# Reading a nanobody interface with a DUF1499 protein, change by change

The target is a bacterial DUF1499 domain-containing protein, and the sequence used here may be just one domain of it.

Target sequence: MGLLDKFQTHVQTDDSHKNEALRTRYVAASPTAVLTWLSEQIQLAGQTVRRVDADRGEVAFTGDGWDALATVVQVDGGRTAVDFTLNREQMLGPDLGQIVNIYYEALQSKFPLRAIGNQSVER

Starting nanobody (VHH): QLQLVESGGGLVQAGGSLRLSCTASGSIGIAGWFRQGPGKEREFVASIGSNGHSTYYVDSVKGRFTISRDNAKNTLYLQMNSLKSEDTAVYYCAASELGGPEGKAHWGKGTRVTVSS

Computed backbone of the complex, before any changes:
């Protein structure tokens, strides 16, 4: 992680992110199973679930001074993609990348990991 | 079934310190401390990621409380310094079971902290 990453006011995961810790995770679980599980993890991490939209595969949530959207999309019969977008107004505040890492670590421990970004894995 | 047992609560003078422990019967994932003060709803205090490197605190305790974990002992800690009367509460640990069925939170029964002036 780069020297100034902790000051970023916007973090979005994707398949090709330069920081591997912020690349999209693909897991072997239904979108419903991931959404239900993620909502519980958000509360355990001390954050507030604002909206769960099962039809869109979305969980909107907030922490102190920042907001987030998780997206959970089945991309084929064996994989569900999980992505995060986090925003805050202030340069000084929580390290948004580390917040994402809390969820990605937990996700990989709960569900079989199929890929990180464009690189297939087996777990 | 995952069991969580808190300890370390007690009576302490304002400005003092306490260290709470929470011992789990198995490996735990995301974990945190919550508290319920008199006449209040349970509120979040601090959380920690599975590997212990990512932490998050409610603003009222930042700089005074430190959450940590020892995964070899399946134990979660809360170091509470510079205690104030408003910190008086029953403190609960909560965690998900690592690799367990569902991500359901498991809760301890609580340990009471009383801060007197």
């Amino acid at each position: 992680m780069g020297l100034l990453d902790k000051f970023q006011t916007h973090v979005q995961t994707d398949d090709s992110h330069k920081n591997e810790a912020l690349r999209t995770r693909y897991v072997a679980a239904s979108p419903t199973a991931v959404l239900t599980w993620l909502s519980e993890q958000i509360q355990l991490a001390g954050q507030t679930v604002r909206r769960v939209d099962a039809d869109r595969g979305e969980v909107a949530f907030t922490g102190d001074g920042w907001d987030a959207l998780a997206t959970v999309v089945q991309v084929d019969g064996g994989r569900t993609a999980v992505d995060f977008t986090l925003n805050r107004e202030q340069m000084l505040g929580p390290d948004l990348g580390q917040i994402v890492n809390i969820y990605y670590e937990a996700l990989q421990s709960k569900f079989p990991l199929r890929a990180i970004g464009n690189q297939s894995v087996e777990r | 079934q995952l069991q969580l047992v808190e300890s370390g609560g007690g009576l302490v003078q304002a400005g003092g310190s306490l260290r709470l422990s929470c011992t789990a019967s198995g490996s735990i994932g995301i974990a945190g401390w919550f508290r319920q003060g008199p006449g209040k709803e349970r509120e979040f205090v601090a959380s920690i990621g599975s590997n212990g490197h990512s932490t998050y605190y409610v603003d009222s305790v930042k700089g005074r409380f430190t959450i940590s974990r020892d995964n070899a002992k399946n134990t979660l800690y809360l170091q509470m310094n510079s205690l104030k009367s408003e910190d008086t509460a029953v403190y609960y640990c909560a965690a998900s079971e690592l690799g367990g069925p569902e991500g359901k939170a498991h809760w301890g029964k609580g340990t009471r902290v009383t801060v007197s002036s």

The site lies mainly on two helical stretches of the target. One carries Trp37, Glu40, Gln41, Leu44 and Ala45, and the other Ile99, Ile102, Glu105, Ala106, Ser109 and Lys110, so hydrophobic and charged groups sit side by side.

All structures and outcomes here come from computational prediction, and none is measured. Each variant changes the binder and is compared with the baseline, the best design so far.

## G49P/L98Y

Problem: Binder Gly49 grazes target Ile102 and Glu105, while binder Leu98 rests on target Ser109. What do proline and tyrosine do here?

Solution: The variant comes out behind in the prediction, with no reliable placement on the target. Proline may restrict a backbone that needs glycine's freedom, but either change could be responsible.

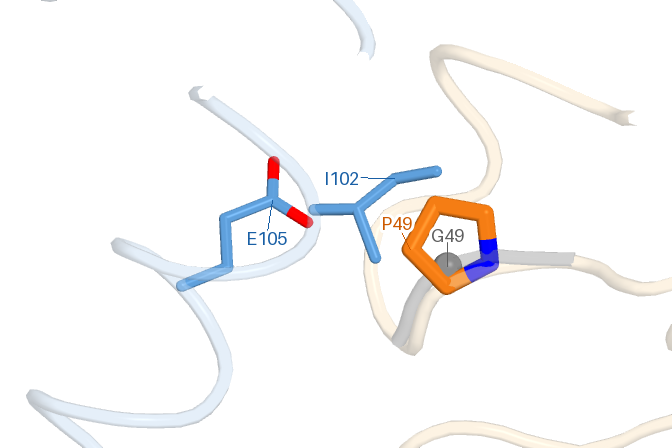
G49P overlaid on the baseline's pose near target Ile102 and Glu105, with the old side chain gray, the new one orange and target residues blue. Throughout, dashed lines are the polar contacts of just the one model drawn; the text follows the consensus of the predictions, so the two can differ.

## S96I/E102A

Problem: Binder Ser96 lightly contacts target Gln41 and Leu44, and binder Glu102 brushes target Trp37 and Lys110. Do nonpolar replacements suit them?

Solution: This pair scores far below the baseline. The modelled complex is too uncertain to explain why, though light contact evidently does not make a residue safe to replace.

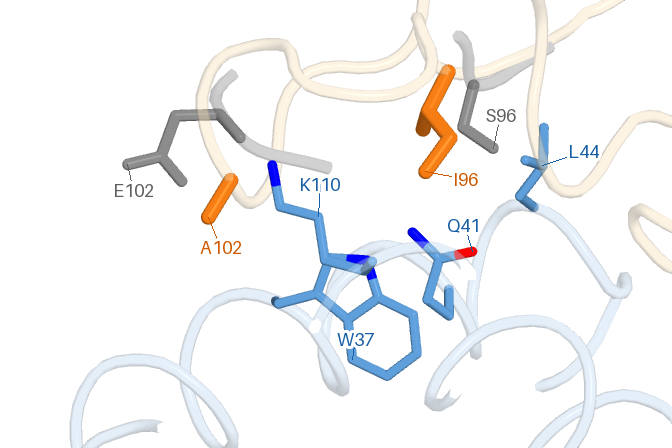
S96I/E102A with target Trp37, Gln41, Leu44 and Lys110.

## N51S

Problem: Binder Asn51 lies against target Glu105 and hydrogen-bonds to it. How does the shorter serine compare?

Solution: It is predicted to bind more tightly, and N51S enters the baseline. Ser51 bonds to target Glu105 through both side chain and backbone, and binder Ser54 gains contact with target Gln98. The smaller residue probably lets the loop approach the carboxylate more closely.

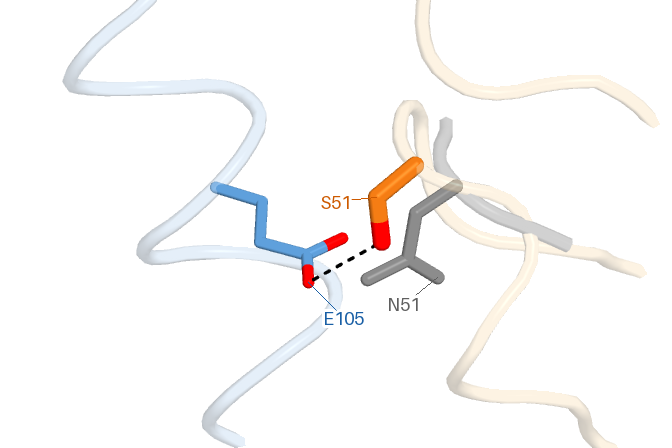
N51S beside target Glu105.

## L98A

Problem: Binder Leu98 leans on target Ser109. What happens when it is trimmed to alanine?

Solution: The change is predicted to be harmless but brings no gain, so leucine stays. Ala98 has no lasting contact with the target, which suggests that leucine against a small polar residue contributes little.

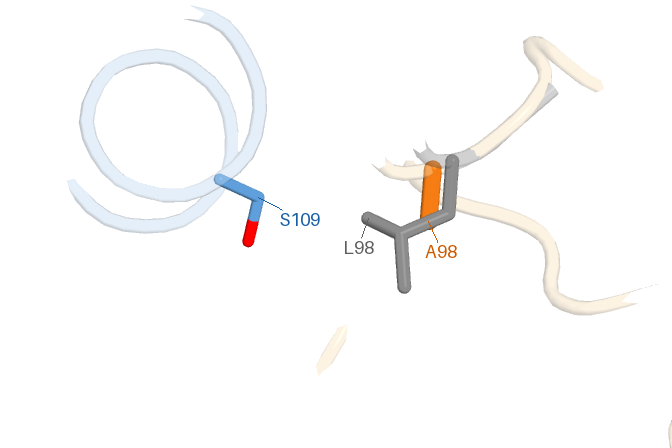
L98A beside target Ser109.

## Y56V/K104Q

Problem: Binder Tyr56 hydrogen-bonds to the target's Trp66 and Asp64 backbone, and sits against its Trp66, Pro94 and Ile99. Binder Lys104 just reaches target Glu40. Can valine and glutamine stand in?

Solution: The variant is a much poorer predicted binder. Val56 touches only target Ile102, while Gln104 still skims target Glu40. Binder Ala105 gains contact with target Leu44, but binder Pro101 loses a backbone hydrogen bond to target Lys110. Losing the broad aromatic ring is a plausible cause, although the lost charge may matter too.

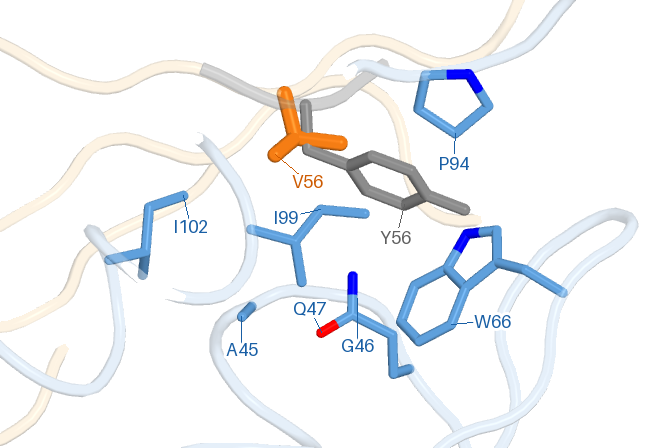
Y56V among target Trp66, Pro94, Ile99 and Ile102.

## H53R/Y56F

Problem: Binder His53 hardly meets target Gln98, and binder Tyr56 has its hydrogen bonds to target Asp64 and Trp66. What follows from arginine and a ring without a hydroxyl?

Solution: The pair comes out ahead in the prediction, and both changes are carried forward. Arg53 forms a salt bridge with target Glu105. Phe56 gives up the hydrogen bonds and lies on target Ile99 and Ile102, a natural match for a nonpolar ring.

Elsewhere, binder Glu102 gains a backbone hydrogen bond to target Lys110, while binder Ile30 and Ser54 lose their packing against target Gln41 and Gln98, respectively. Either change may account for the improvement.

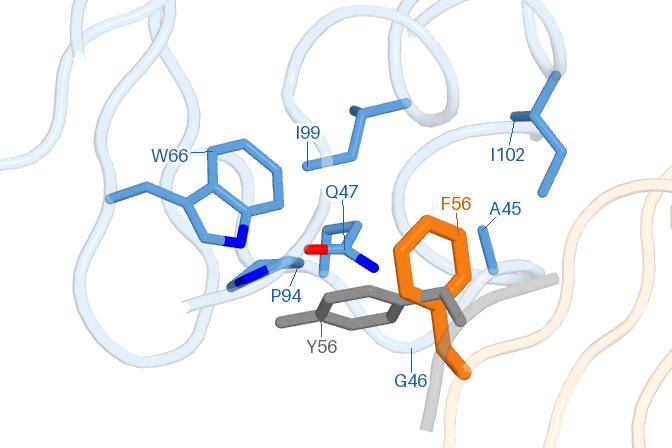
Y56F among target Trp66, Pro94, Ile99 and Ile102.

## A95D/S96I

Problem: Binder Ala95 sits at the edge of target Leu44, and binder Ser96 now hydrogen-bonds to target Gln41. How do aspartate and isoleucine fare?

Solution: They score far below the baseline and yield no dependable complex. Isoleucine cannot make serine's side-chain hydrogen bond, and aspartate would put a charge near a hydrophobic residue. Either could be costly.

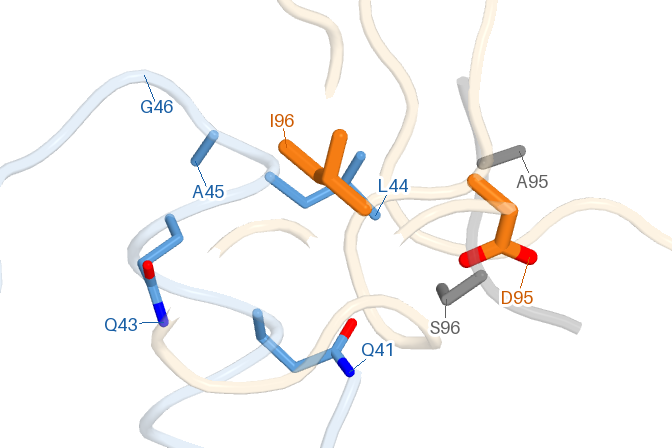
A95D/S96I overlaid on the baseline's pose near target Gln41 and Leu44.

## I30F

Problem: Binder Ile30 nestles among target Leu44, Ala45, Ile102, Tyr103 and Ala106, bridging both helices. Does a larger hydrophobic residue suit this spot?

Solution: Phenylalanine is predicted to be very harmful, and the binder's position becomes uncertain. The space probably fits a compact, branched side chain better than a rigid ring.

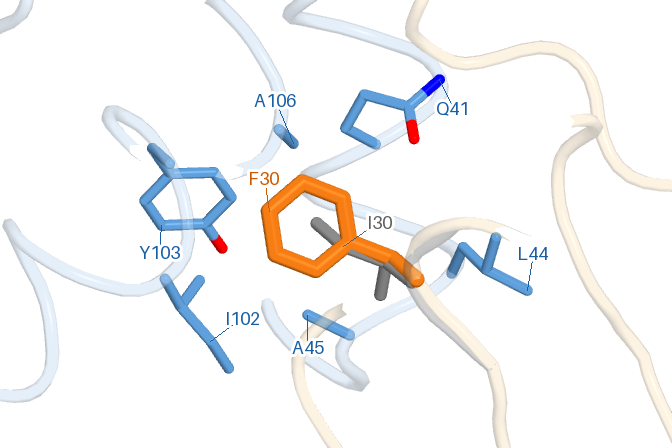
I30F overlaid on the baseline's pose among target Leu44, Ala45, Ile102, Tyr103 and Ala106.

## S96P/L98A

Problem: Binder Ser96 bonds to target Gln41, and binder Leu98 touches target Ser109. What if they become proline and alanine?

Solution: The variant falls far behind in the prediction, without a trustworthy pose. Since L98A alone is neutral on an earlier baseline, suspicion falls on proline, which removes the hydroxyl and constrains the backbone.

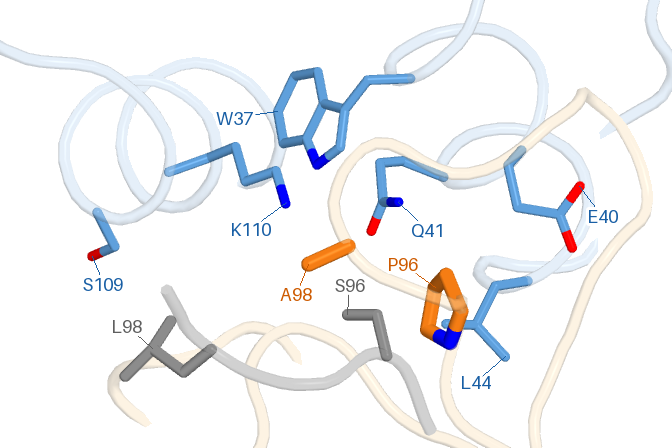
S96P/L98A overlaid on the baseline's pose near target Gln41 and Ser109.

## R53E

Problem: Binder Arg53 pairs with target Glu105. What does reversing its charge do?

Solution: The variant is predicted to bind much more weakly. Glu53 puts a negative charge next to target Glu105, so repulsion likely replaces attraction.

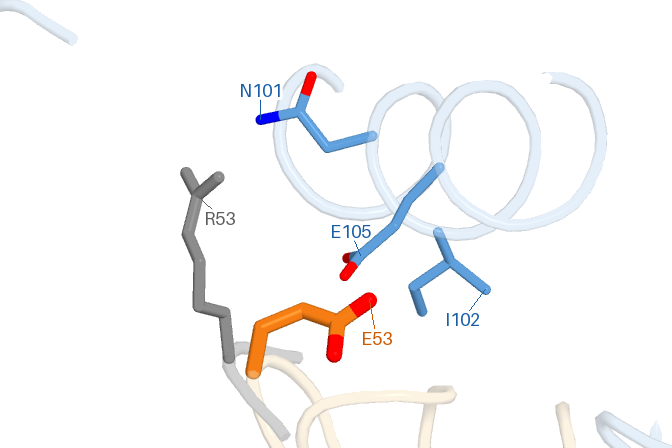
R53E with target Asn101, Ile102 and Glu105.

## P101T

Problem: Binder Pro101 makes only glancing contact with target Lys110. Does the more flexible threonine make a difference?

Solution: It scores about level with the baseline, which keeps proline. Thr101 meets target Lys110 just as lightly, so the proline ring appears dispensable.

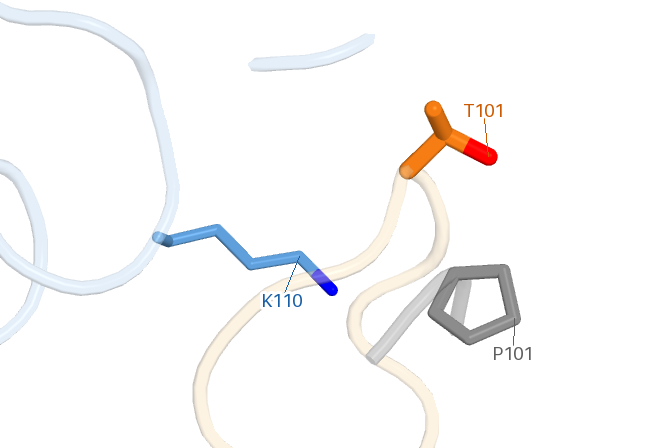
P101T beside target Lys110.

## G49D

Problem: Binder Gly49 lies just within reach of target Ile102 and Glu105. How does aspartate do there?

Solution: The result is a far poorer predicted binder with no well-defined placement. Aspartate may crowd a tight space, repel target Glu105 or disturb a backbone shape that glycine allows.

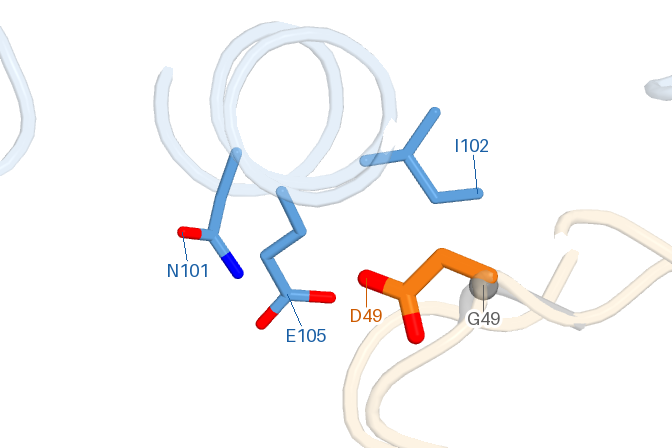
G49D overlaid on the baseline's pose near target Asn101, Ile102 and Glu105.

## S47W/S54G

Problem: Binder Ser47 touches target Ala45 and hydrogen-bonds to its backbone. Binder Ser54 bonds to target Gln98 and contacts target Ile102. What comes of enlarging one and shrinking the other?

Solution: The combination is predicted to be very harmful, and its contacts cannot be read reliably. Both hydroxyls disappear, and tryptophan may be too bulky so near the target's backbone.

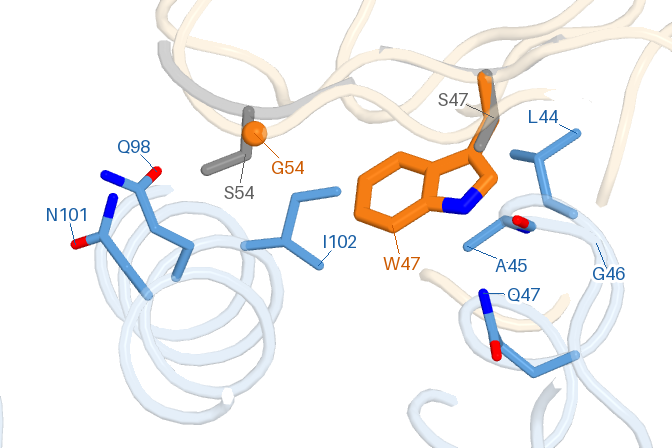
S47W/S54G overlaid on the baseline's pose near target Ala45, Gln98 and Ile102.

## K104D

Problem: Binder Lys104 only brushes target Glu40. Does its charge matter?

Solution: Aspartate scores far below the baseline, leaving no credible pose. Charges act without close contact, so a positive residue may suit the neighborhood of target Glu40. That would also fit the Y56V/K104Q result.

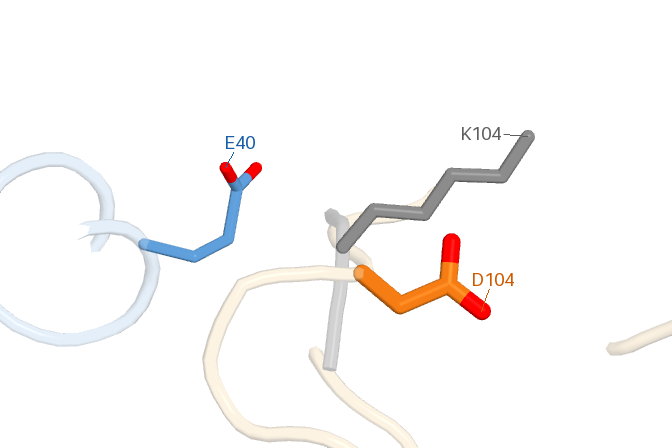
K104D overlaid on the baseline's pose near target Glu40.

## I48L/G100Y

Problem: Binder Ile48 has no consistent target contact, while the backbone of binder Gly100 hydrogen-bonds to target Lys110. What do leucine and tyrosine bring?

Solution: Predicted binding is much weaker, and the arrangement of the complex is unclear. Tyrosine may distort the glycine-rich loop, though an effect of I48L within the nanobody cannot be excluded.

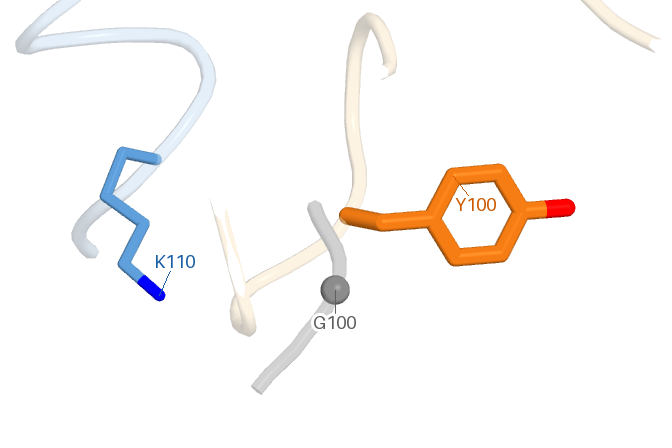
G100Y beside target Lys110.

## I30F/S51R

Problem: Binder Ile30 sits between the target's helices, and binder Ser51 bonds to target Glu105. How does phenylalanine fare with an arginine alongside?

Solution: The pair comes out far behind in the prediction, with no reliable pose. I30F alone does similar damage, so this says little about Arg51.

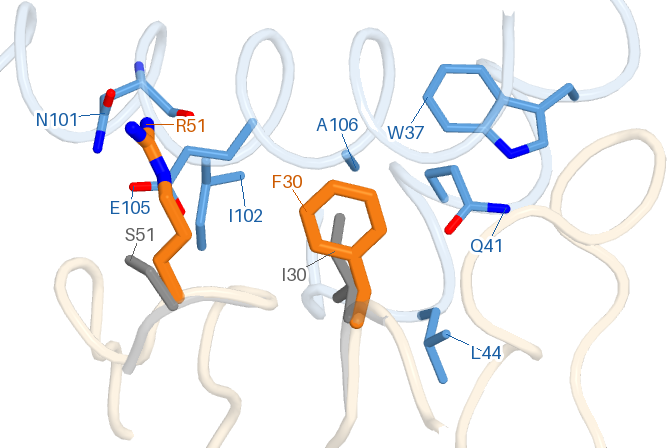
I30F/S51R overlaid on the baseline's pose near target Leu44, Ile102, Glu105 and Ala106.

## G100D

Problem: Binder Gly100 bonds through its backbone to target Lys110. What does an acidic side chain do near that lysine?

Solution: It scores far below the baseline. Asp100 keeps the backbone bond but forms no salt bridge. The contacts do not explain the drop; perhaps the loop needs glycine's flexibility.

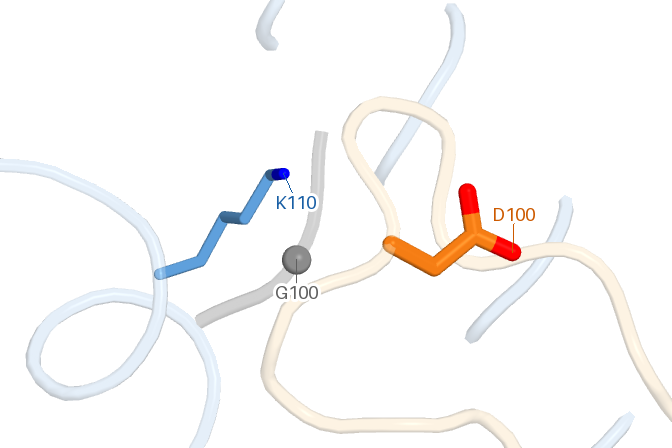
G100D beside target Lys110.

## R53M/A95Y

Problem: Binder Arg53 makes its salt bridge with target Glu105, and binder Ala95 grazes target Leu44. Do methionine and tyrosine suit these places?

Solution: This is a much poorer predicted binder, with an unresolved interface. Methionine cannot form the salt bridge and tyrosine may not fit, but their effects cannot be separated.

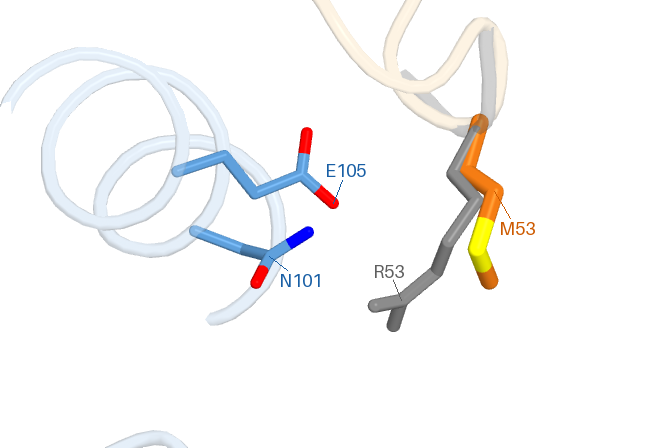
R53M overlaid on the baseline's pose near target Asn101 and Glu105.

## S50P/G103K

Problem: Binder Ser50 skims target Glu105 and Ala106, and the backbone of binder Gly103 hydrogen-bonds to target Gln41. What happens with proline and lysine?

Solution: The variant is predicted to bind more tightly and becomes the baseline. Pro50 settles against target Glu105 and Ala106. Lys103 trades the backbone bond for contact with target Ala33, Thr36 and Trp37. Proline may steady its loop while lysine's long hydrocarbon stem covers more of the helix, but neither change is tested alone.

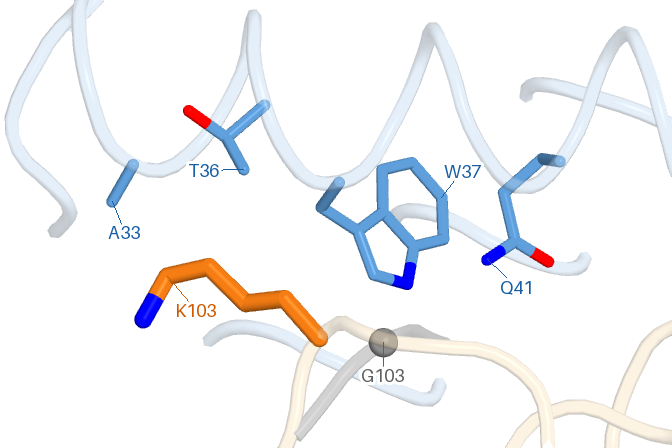
G103K with target Ala33, Thr36, Trp37 and Gln41.

## The design with S50P/N51S/H53R/Y56F/G103K

The best design overall carries these five changes. It scores far above the start, and its interface is predicted with confidence.

Final sequence: QLQLVESGGGLVQAGGSLRLSCTASGSIGIAGWFRQGPGKEREFVASIGPSGRSTFYVDSVKGRFTISRDNAKNTLYLQMNSLKSEDTAVYYCAASELGGPEKKAHWGKGTRVTVSS

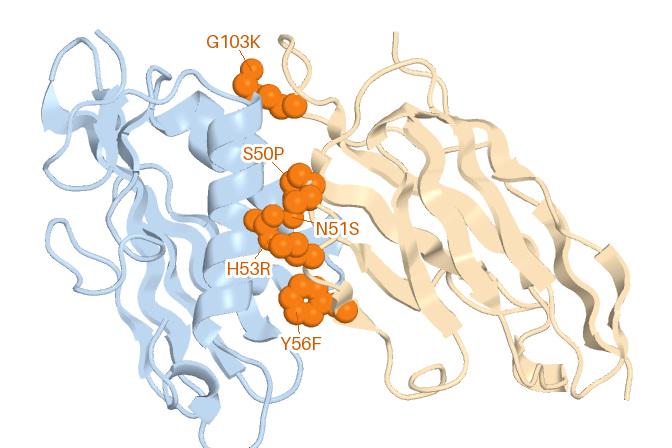
The whole final complex, with the target pale blue, the binder pale orange and side chains that differ from the start as orange spheres.

## What this target wants from a binder

The predictions favor a closely fitted hydrophobic center: binder Ile30 between the helices, Phe34 and Phe44 against target Leu44 and Ala45, and an aromatic ring at binder position 56 on target Ile99 and Ile102. Around target Glu105, they favor a small hydrogen-bonding residue at binder position 51 and a positive charge at 53. Binder Pro50 and Lys103, favored as a pair, extend the packing.

The modelled polar contacts also include binder Ser47 and Ser96, bonded to target Ala45 and Gln41, and the backbones of binder Gly99, Gly100 and Glu102, which hold target Lys110. Binder positions 98 and 101 tolerate alanine and threonine, respectively.

On the binder, the predictions argue against phenylalanine at 30 and acidic residues at 49, 53, 100 or 104. With less certainty, since those changes come in pairs, they also disfavor replacing Ser96 or enlarging Ser47 or Ala95.